Nanobody substitutions against a Salinibacterium response regulator

The target is a response regulator transcription factor from Salinibacterium, possibly a single domain of it.

Target sequence: MRLGPTVLLLRRQQDVAADTDALLDAGLTRRQADVLIALARTGGSNNELARELGMSESTVKKHLEGVFRVLQVTSRAAAVLQLRELTG

Starting nanobody, numbered sequentially rather than by an antibody scheme: QVQLVETGGGLVQAGGSLRLSCAASGNIFSIHAMGWYRQAPGKQRELVAAILDDGNTRYADSVQGRFTISRDNAKNAVYLQMNSLTPEDTAVYFCNALAFTKENPGLLRKYWGQGTQVTVSS

The predicted pose of the binder on its target:
């Protein structure tokens, strides 16, 4: 059974807010949290994340570098795993 | 693993103060953050205050200016000074730590204390 679009949108908004709070509590900036959450949801390239988030590709790279530093990880996959640990 | 032990809860009249303490022990590589969350009956657990290993703090809007979080890194301890308490502050308060353990120093994990009851009477 598939959920309707409205129910999915409401759950997605609540999930994003809770994920953001957990990442802020871990020391990420809001922009860094936005980038990591989008990466976890889409698996997108820096270019694709840039388009989704309304940032330049270089700004996405900068935020991801900050995410890696704060969470002490060295890859996109490790950062996504770290998001799952902090929000689960 | 990592154990968190909380002390300092209790019953206090409105306008009063309490100080919560929490110490972390176990197979700790490093503690990235410590903090306090609270849960009132029928409500979701919410952040009260957090303090990072670099000293940066974050507070819930409802407690800003009344509560102060501090940390003693040598003891792996965190403290919450709660002033000007109101009945709306009544909740179970949970200590929280984000830590790397020696068994898995590449993965930051969340640890919780058992909770301590704070009751503010009018």
């Amino acid at each position: 059974m598939r959920l309707g679009p409205t129910v999915l949108l409401l759950r997605r908004q609540q999930d994003v807010a809770a994920d953001t709070d957990a990442l802020l509590d871990a020391g990420l900036t809001r922009r860094q949290a936005d980038v990591l959450i989008a990466l976890a949801r889409t698996g997108g390239s820096n270019n694709e994340l840039a388009r989704e988030l309304g940032m330049s590709e270089s700004t996405v790279k900068k935020h991801l570098e900050g995410v890696f530093r704060v969470l002490q990880v060295t890859s996109r996959a490790a950062a996504v795993l770290q998001l799952r640990e902090l929000t689960g | 693993q990592v154990q968190l032990v909380e002390t300092g809860g209790g019953l206090v009249q409105a306008g009063g103060s309490l100080r919560l303490s929490c110490a972390a022990s176990g197979n700790i590589f490093s503690i990235h953050a410590m903090g306090w969350y609270r849960q009132a009956p029928g409500k979701q657990r919410e952040l009260v205050a957090a303090i990072l290993d670099d000293g940066n703090t974050r507070y819930a809007d409802s407690v800003q200016g009344r509560f102060t979080i501090s940390r003693d890194n040598a003891k792996n301890a965190v403290y919450l000074q709660m002033n000007s308490l109101t009945p709306e502050d009544t909740a179970v308060y949970f200590c929280n730590a984000l830590a790397f353990t020696k068994e898995n120093p590449g993965l930051l994990r969340k640890y919780w204390g058992q909770g301590t009851q704070v009751t503010v009477s009018s």

Every structure and every effect on binding described here is a computational prediction, not a measurement.

1. What happens when the nanobody changes His32 to Tyr and Leu108 to Ile? His32, in CDR1, hydrogen-bonds to the backbone of target Ala26 and lies against Ala26 and Val70. Leu108, in CDR3, makes a backbone hydrogen bond to target Gln82 and touches Leu86. Result: The pair is predicted to be strongly deleterious, so the starting sequence remains the working design. The mutant cannot be placed reliably on the target, and neither substitution can be blamed alone.

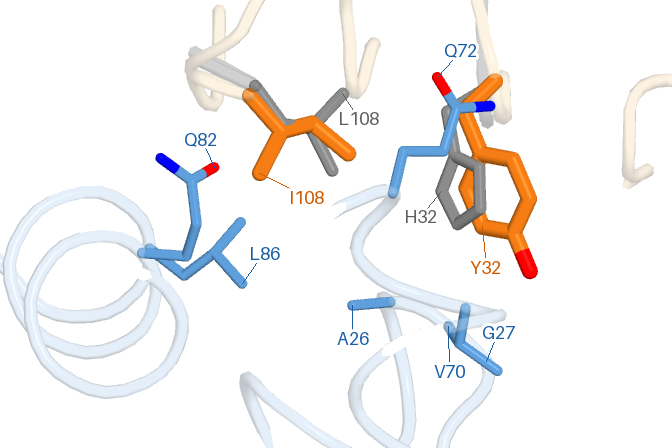
His32 to Tyr and Leu108 to Ile near target Ala26, Val70, Gln82 and Leu86, with old side chains gray, new ones orange and target residues blue. The close-ups each come from a single predicted structure, whose polar contacts are dashed; some don't hold up in repeat predictions, and the text doesn't count them.

2. How do Ala33 to Leu and Leu98 to Phe fare together? Ala33, in CDR1, only grazes target Asp25, while Leu98, in CDR3, rests on target Ala26 and Leu86. Result: This mutant is predicted to be deleterious and is dropped. No dependable binding geometry emerges. Both side chains grow, so crowding is a possible cause.

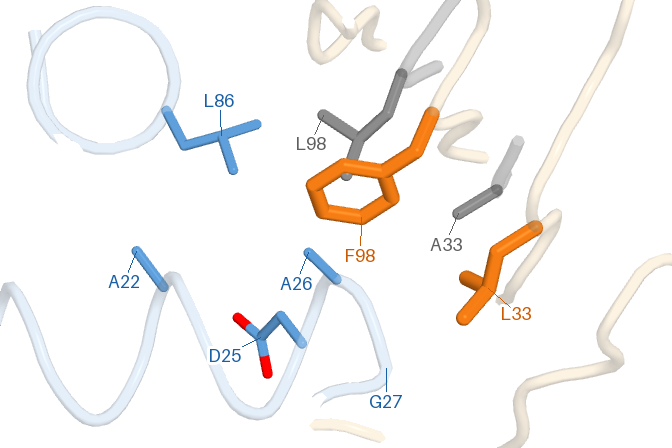
Ala33 to Leu and Leu98 to Phe near target Asp25, Ala26 and Leu86.

3. What does Leu98 to Met do at that same contact with target Ala26 and Leu86? Result: Predicted to be beneficial, it enters the working design. Met98 keeps target Ala26 and trades Leu86 for Asp25. Its flexible, unbranched side chain probably fits this stretch of target helix more closely.

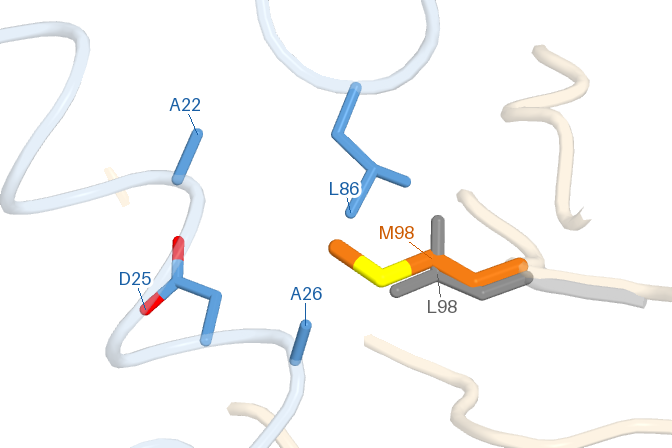
Leu98 to Met beside target Asp25, Ala26 and Leu86.

4. What follows from Met98 to Glu, where methionine lies against target Asp25 and Ala26? Result: The effect is predicted to be strongly deleterious, and Met98 stays. The mutant's placement is too uncertain to assign contacts, but a carboxylate here would probably be costly to bury and be repelled by target Asp25.

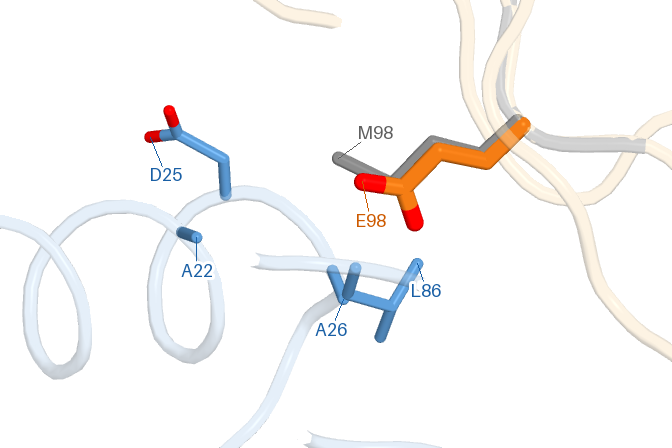
Met98 to Glu, overlaid on the earlier design's pose, near target Asp25, Ala26 and Leu86.

5. How does Arg58 to Tyr affect the interface? This CDR2 arginine touches target Leu24 and forms a salt bridge with Asp25. Result: The substitution is predicted to be neutral and is not kept. Tyr58 retains the Leu24 contact without the salt bridge, while nanobody framework residue Leu47 gains packing against target Asp21 and Leu24 and a backbone hydrogen bond to Asp21. These gains may offset the loss.

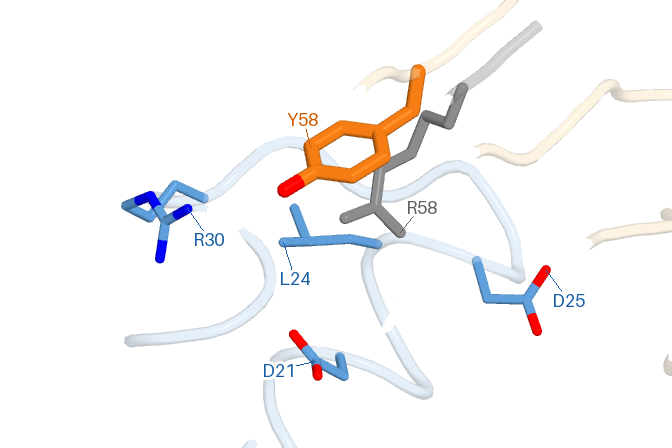
Arg58 to Tyr near target Asp21, Leu24 and Asp25.

6. What about Leu107 to Arg, at a CDR3 position lying against Leu81 and Glu85 of a target helix? Result: Arginine is predicted to be deleterious, so leucine remains. Arg107 forms a salt bridge with target Glu85 but no longer touches Leu81. The hydrophobic contact seems to be worth more than the charge pair.

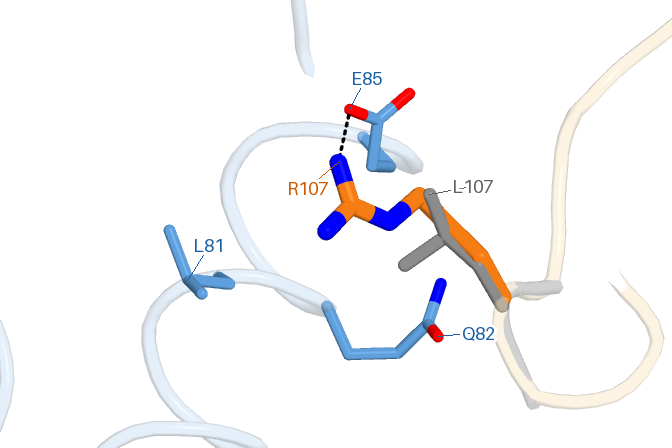
Leu107 to Arg beside target Leu81, Gln82 and Glu85.

7. What comes of combining Leu52 to Phe with Phe100 to Arg? Leu52, in CDR2, touches target Gly27, and Phe100, in CDR3, touches target Gln72, both partners lying in loops. Result: The combination is predicted to be beneficial, and both substitutions join the working design. Phe52 spreads across target Asp25, Ala26 and Gly27, and Arg100 hydrogen-bonds to the backbone of target Leu71. Nanobody Arg58 gains a hydrogen bond to the backbone of target Leu24, while nanobody Leu47 loses target Asp25. Broader packing and new hydrogen bonds may both help, but their shares cannot be separated.

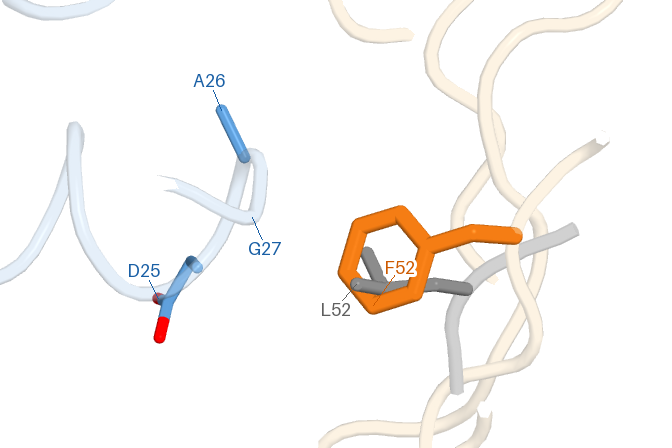
Leu52 to Phe beside target Asp25, Ala26 and Gly27.

8. What is the effect of Arg100 to Gly, replacing the side chain that bonds to the backbone of target Leu71? Result: It is predicted to be deleterious, and Arg100 is retained. Gly100 makes no lasting contact, although nanobody Leu108 now rests on target Gln82. The lost hydrogen bond, and perhaps a looser CDR3, could explain the cost.

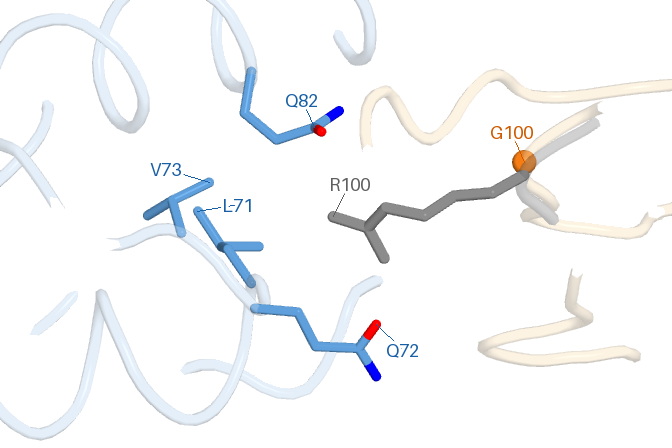
Arg100 to Gly near target Leu71, Gln72 and Gln82.

9. How does a mutant with His32 to Asn and Met98 to Leu compare? His32 bonds to the backbone of target Ala26 and touches Val70, while Met98 covers target Asp25 and Ala26. Result: Together they are predicted to be strongly deleterious, and neither is kept. Asn32 loses the hydrogen bond and only brushes target Val70 and Gln72, and Leu98 touches only target Ala26. Nanobody Arg100 gains a bond to the backbone of target Gln72. Undoing mutant 3 probably accounts for some of the decline, and the shorter asparagine may add to it.

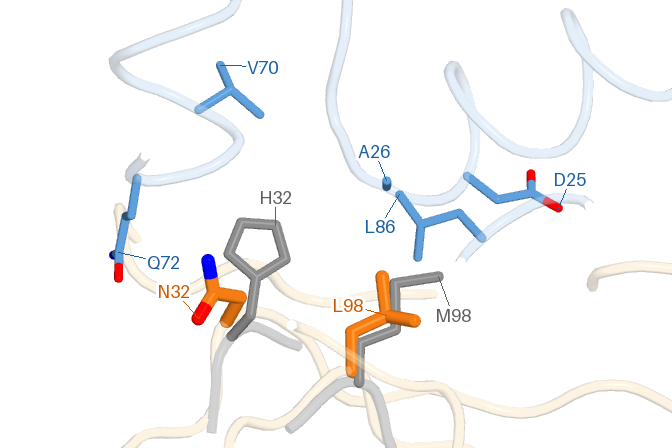
His32 to Asn and Met98 to Leu near target Asp25, Ala26, Val70 and Gln72.

10. What does Leu108 to Met bring? In the working design, Leu108 meets the target only through a backbone hydrogen bond to Gln82. Result: Methionine is predicted to be beneficial and is carried forward. Met108 keeps that bond and packs against target Gln82 and Leu86. Nanobody Leu107 also gains target Gln82, and nanobody Leu47 regains target Asp25. The longer, more pliable side chain probably settles better against the helix.

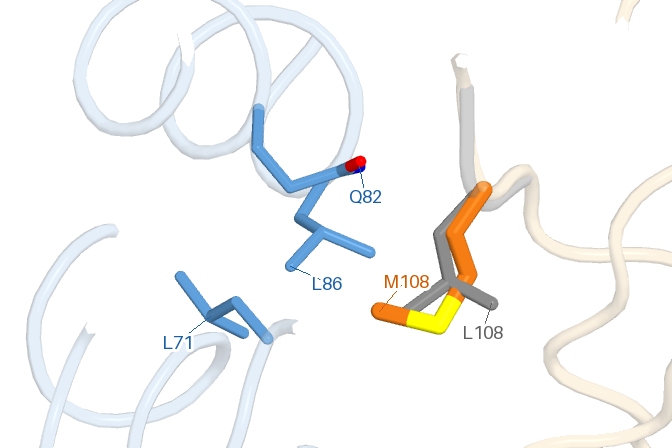
Leu108 to Met near target Leu71, Gln82 and Leu86.

11. How does Arg100 to Ser fare, now that the arginine hydrogen-bonds to target Gln72 as well as the Leu71 backbone? Result: The change is predicted to be deleterious and is set aside. Ser100 has no stable contact, probably because it is too short to reach the loop. Nanobody Met108 swaps target Leu86 for Leu71, and nanobody Arg109 loses its packing against target Glu85.

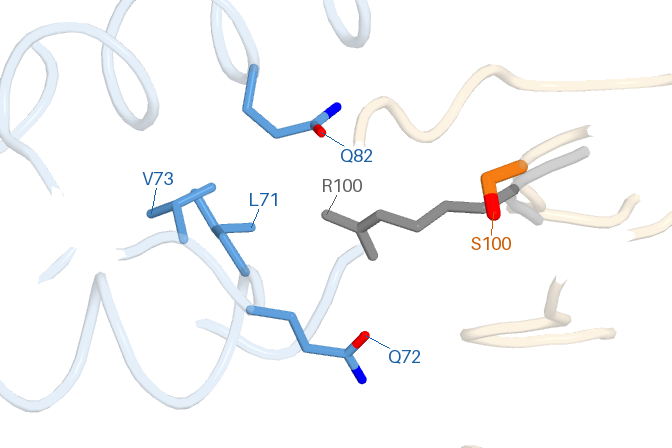
Arg100 to Ser near target Leu71, Gln72 and Gln82.

12. What happens with Phe52 to Met plus Leu107 to Gln? Phe52 covers target Asp25, Ala26 and Gly27, and Leu107 covers target Leu81, Gln82 and Glu85. Result: This pair is predicted to be strongly deleterious, leaving the working design unchanged. Met52 loses target Asp25, and Gln107 merely skims target Gln82 and Glu85. Nanobody Arg100 also loses its bond to target Gln72, and nanobody Arg109 its packing against target Glu85. Thinner packing at either substituted site could be responsible.

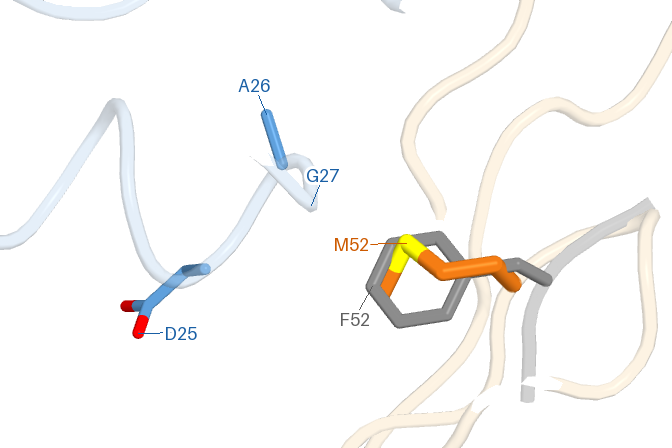
Phe52 to Met beside target Asp25, Ala26 and Gly27.

13. What follows from Asp53 to Gly, at a CDR2 position in faint contact with target Gln72? Result: Glycine is predicted to be neutral, and Asp53 stays. Gly53 makes no persistent contact, which suggests that the original one contributes little.

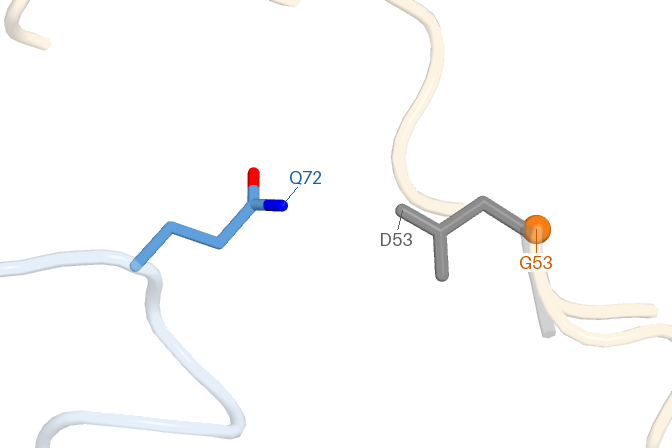
Asp53 to Gly near target Gln72.

14. What about Lys110 to Met? This CDR3 lysine lies against target Leu86 and hydrogen-bonds to its backbone. Result: The substitution is predicted to be deleterious and is not adopted. Met110 preserves the packing but not the bond, and nanobody Phe52 loses target Asp25. The likely missing piece is lysine's amino group, a hydrogen-bond donor that methionine cannot replace.

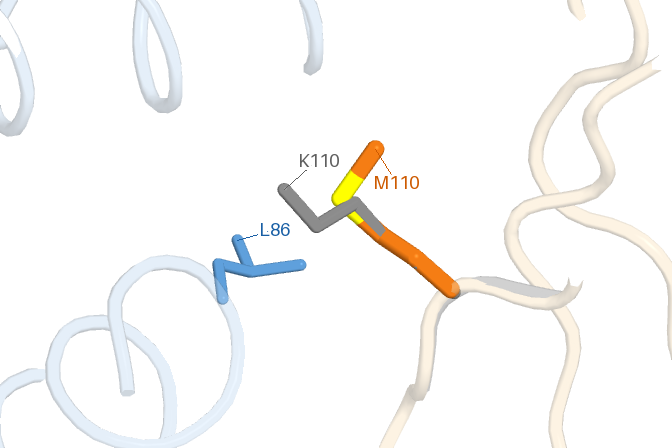
Lys110 to Met beside target Leu86.

15. How does Asp53 to Ser compare, where the aspartate just brushes target Gln72? Result: Serine is predicted to be neutral, so the working design stands. Like glycine, it holds no steady contact, consistent with a position at the edge of the interface.

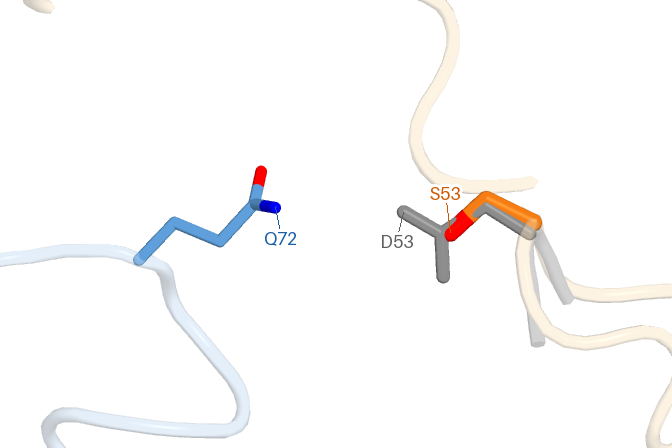
Asp53 to Ser near target Gln72.

16. What does Leu107 to Asn do where leucine lies along target Leu81, Gln82 and Glu85? Result: The mutant is predicted to be deleterious, and Leu107 is retained. Asn107 touches only target Glu85, against which nanobody Arg109 no longer packs. Asparagine, arginine and glutamine all lose target Leu81, suggesting that this position needs a nonpolar side chain.

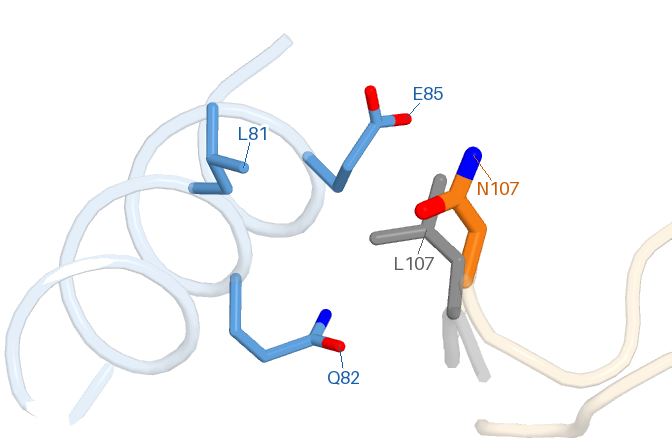
Leu107 to Asn beside target Leu81, Gln82 and Glu85.

17. What comes of pairing Arg58 to Thr with Arg100 to Ser? Arg58 hydrogen-bonds to the backbone of target Leu24, and Arg100 to target Gln72 and the Leu71 backbone. Result: Predicted to be strongly deleterious, the pair is discarded. Neither new residue keeps hold of the target. The shifts at nanobody Met108 and Arg109 from mutant 11 recur, and nanobody Leu47 loses target Asp25. Ser100 alone costs less, so Thr58 probably adds to the penalty, perhaps because it lacks the reach of arginine or tyrosine.

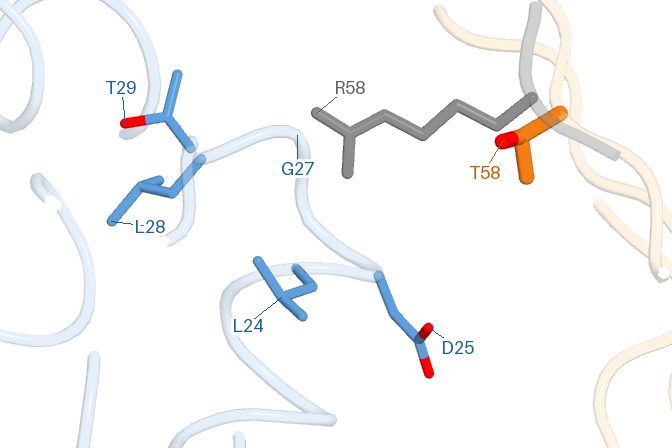
Arg58 to Thr near target Leu24, Asp25 and Gly27.

The best design overall is mutant 10, which carries Leu52 to Phe, Leu98 to Met, Phe100 to Arg and Leu108 to Met. Together these are predicted to be strongly beneficial relative to the start, with moderate confidence in the modelled interface.

Final sequence: QVQLVETGGGLVQAGGSLRLSCAASGNIFSIHAMGWYRQAPGKQRELVAAIFDDGNTRYADSVQGRFTISRDNAKNAVYLQMNSLTPEDTAVYFCNAMARTKENPGLMRKYWGQGTQVTVSS

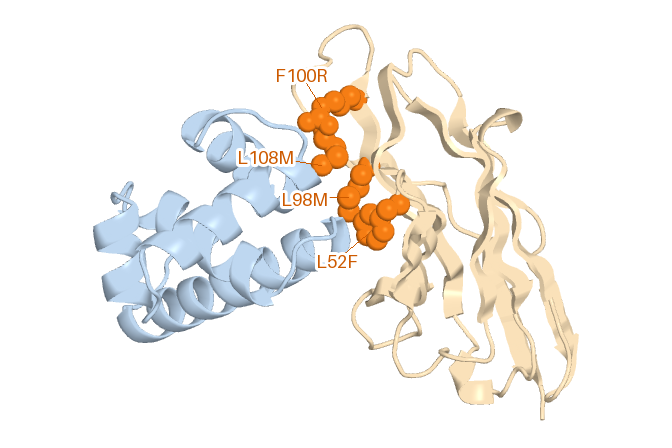
The whole final complex, with the target pale blue, the nanobody pale orange and the side chains that differ from the start as orange spheres.

The predictions favor a binder that covers target Leu24 to Gly27 with close packing and hydrogen bonds. On the nanobody, that means a flexible, nonpolar Met98 and a long side chain at position 58, where arginine and tyrosine fare alike. Aromatic Phe52 and hydrogen-bonding His32 also appear suitable, though neither is tested alone, and framework Tyr37 and Leu47 meet target Asp25. Target Leu71 and Gln72 favor a long hydrogen-bond donor such as Arg100. Along the target helix from Leu81 to Leu86, the preferred nanobody residues are hydrophobic Leu107 and Met108 and the donor Lys110, while Arg109 forms a salt bridge with target Glu85.

Nanobody position 53 tolerates glycine or serine. The predictions argue against an acid at 98, short side chains at 100 and probably 58, polar residues at 107, losing the donor at 110, and enlarging 33 and 98 together.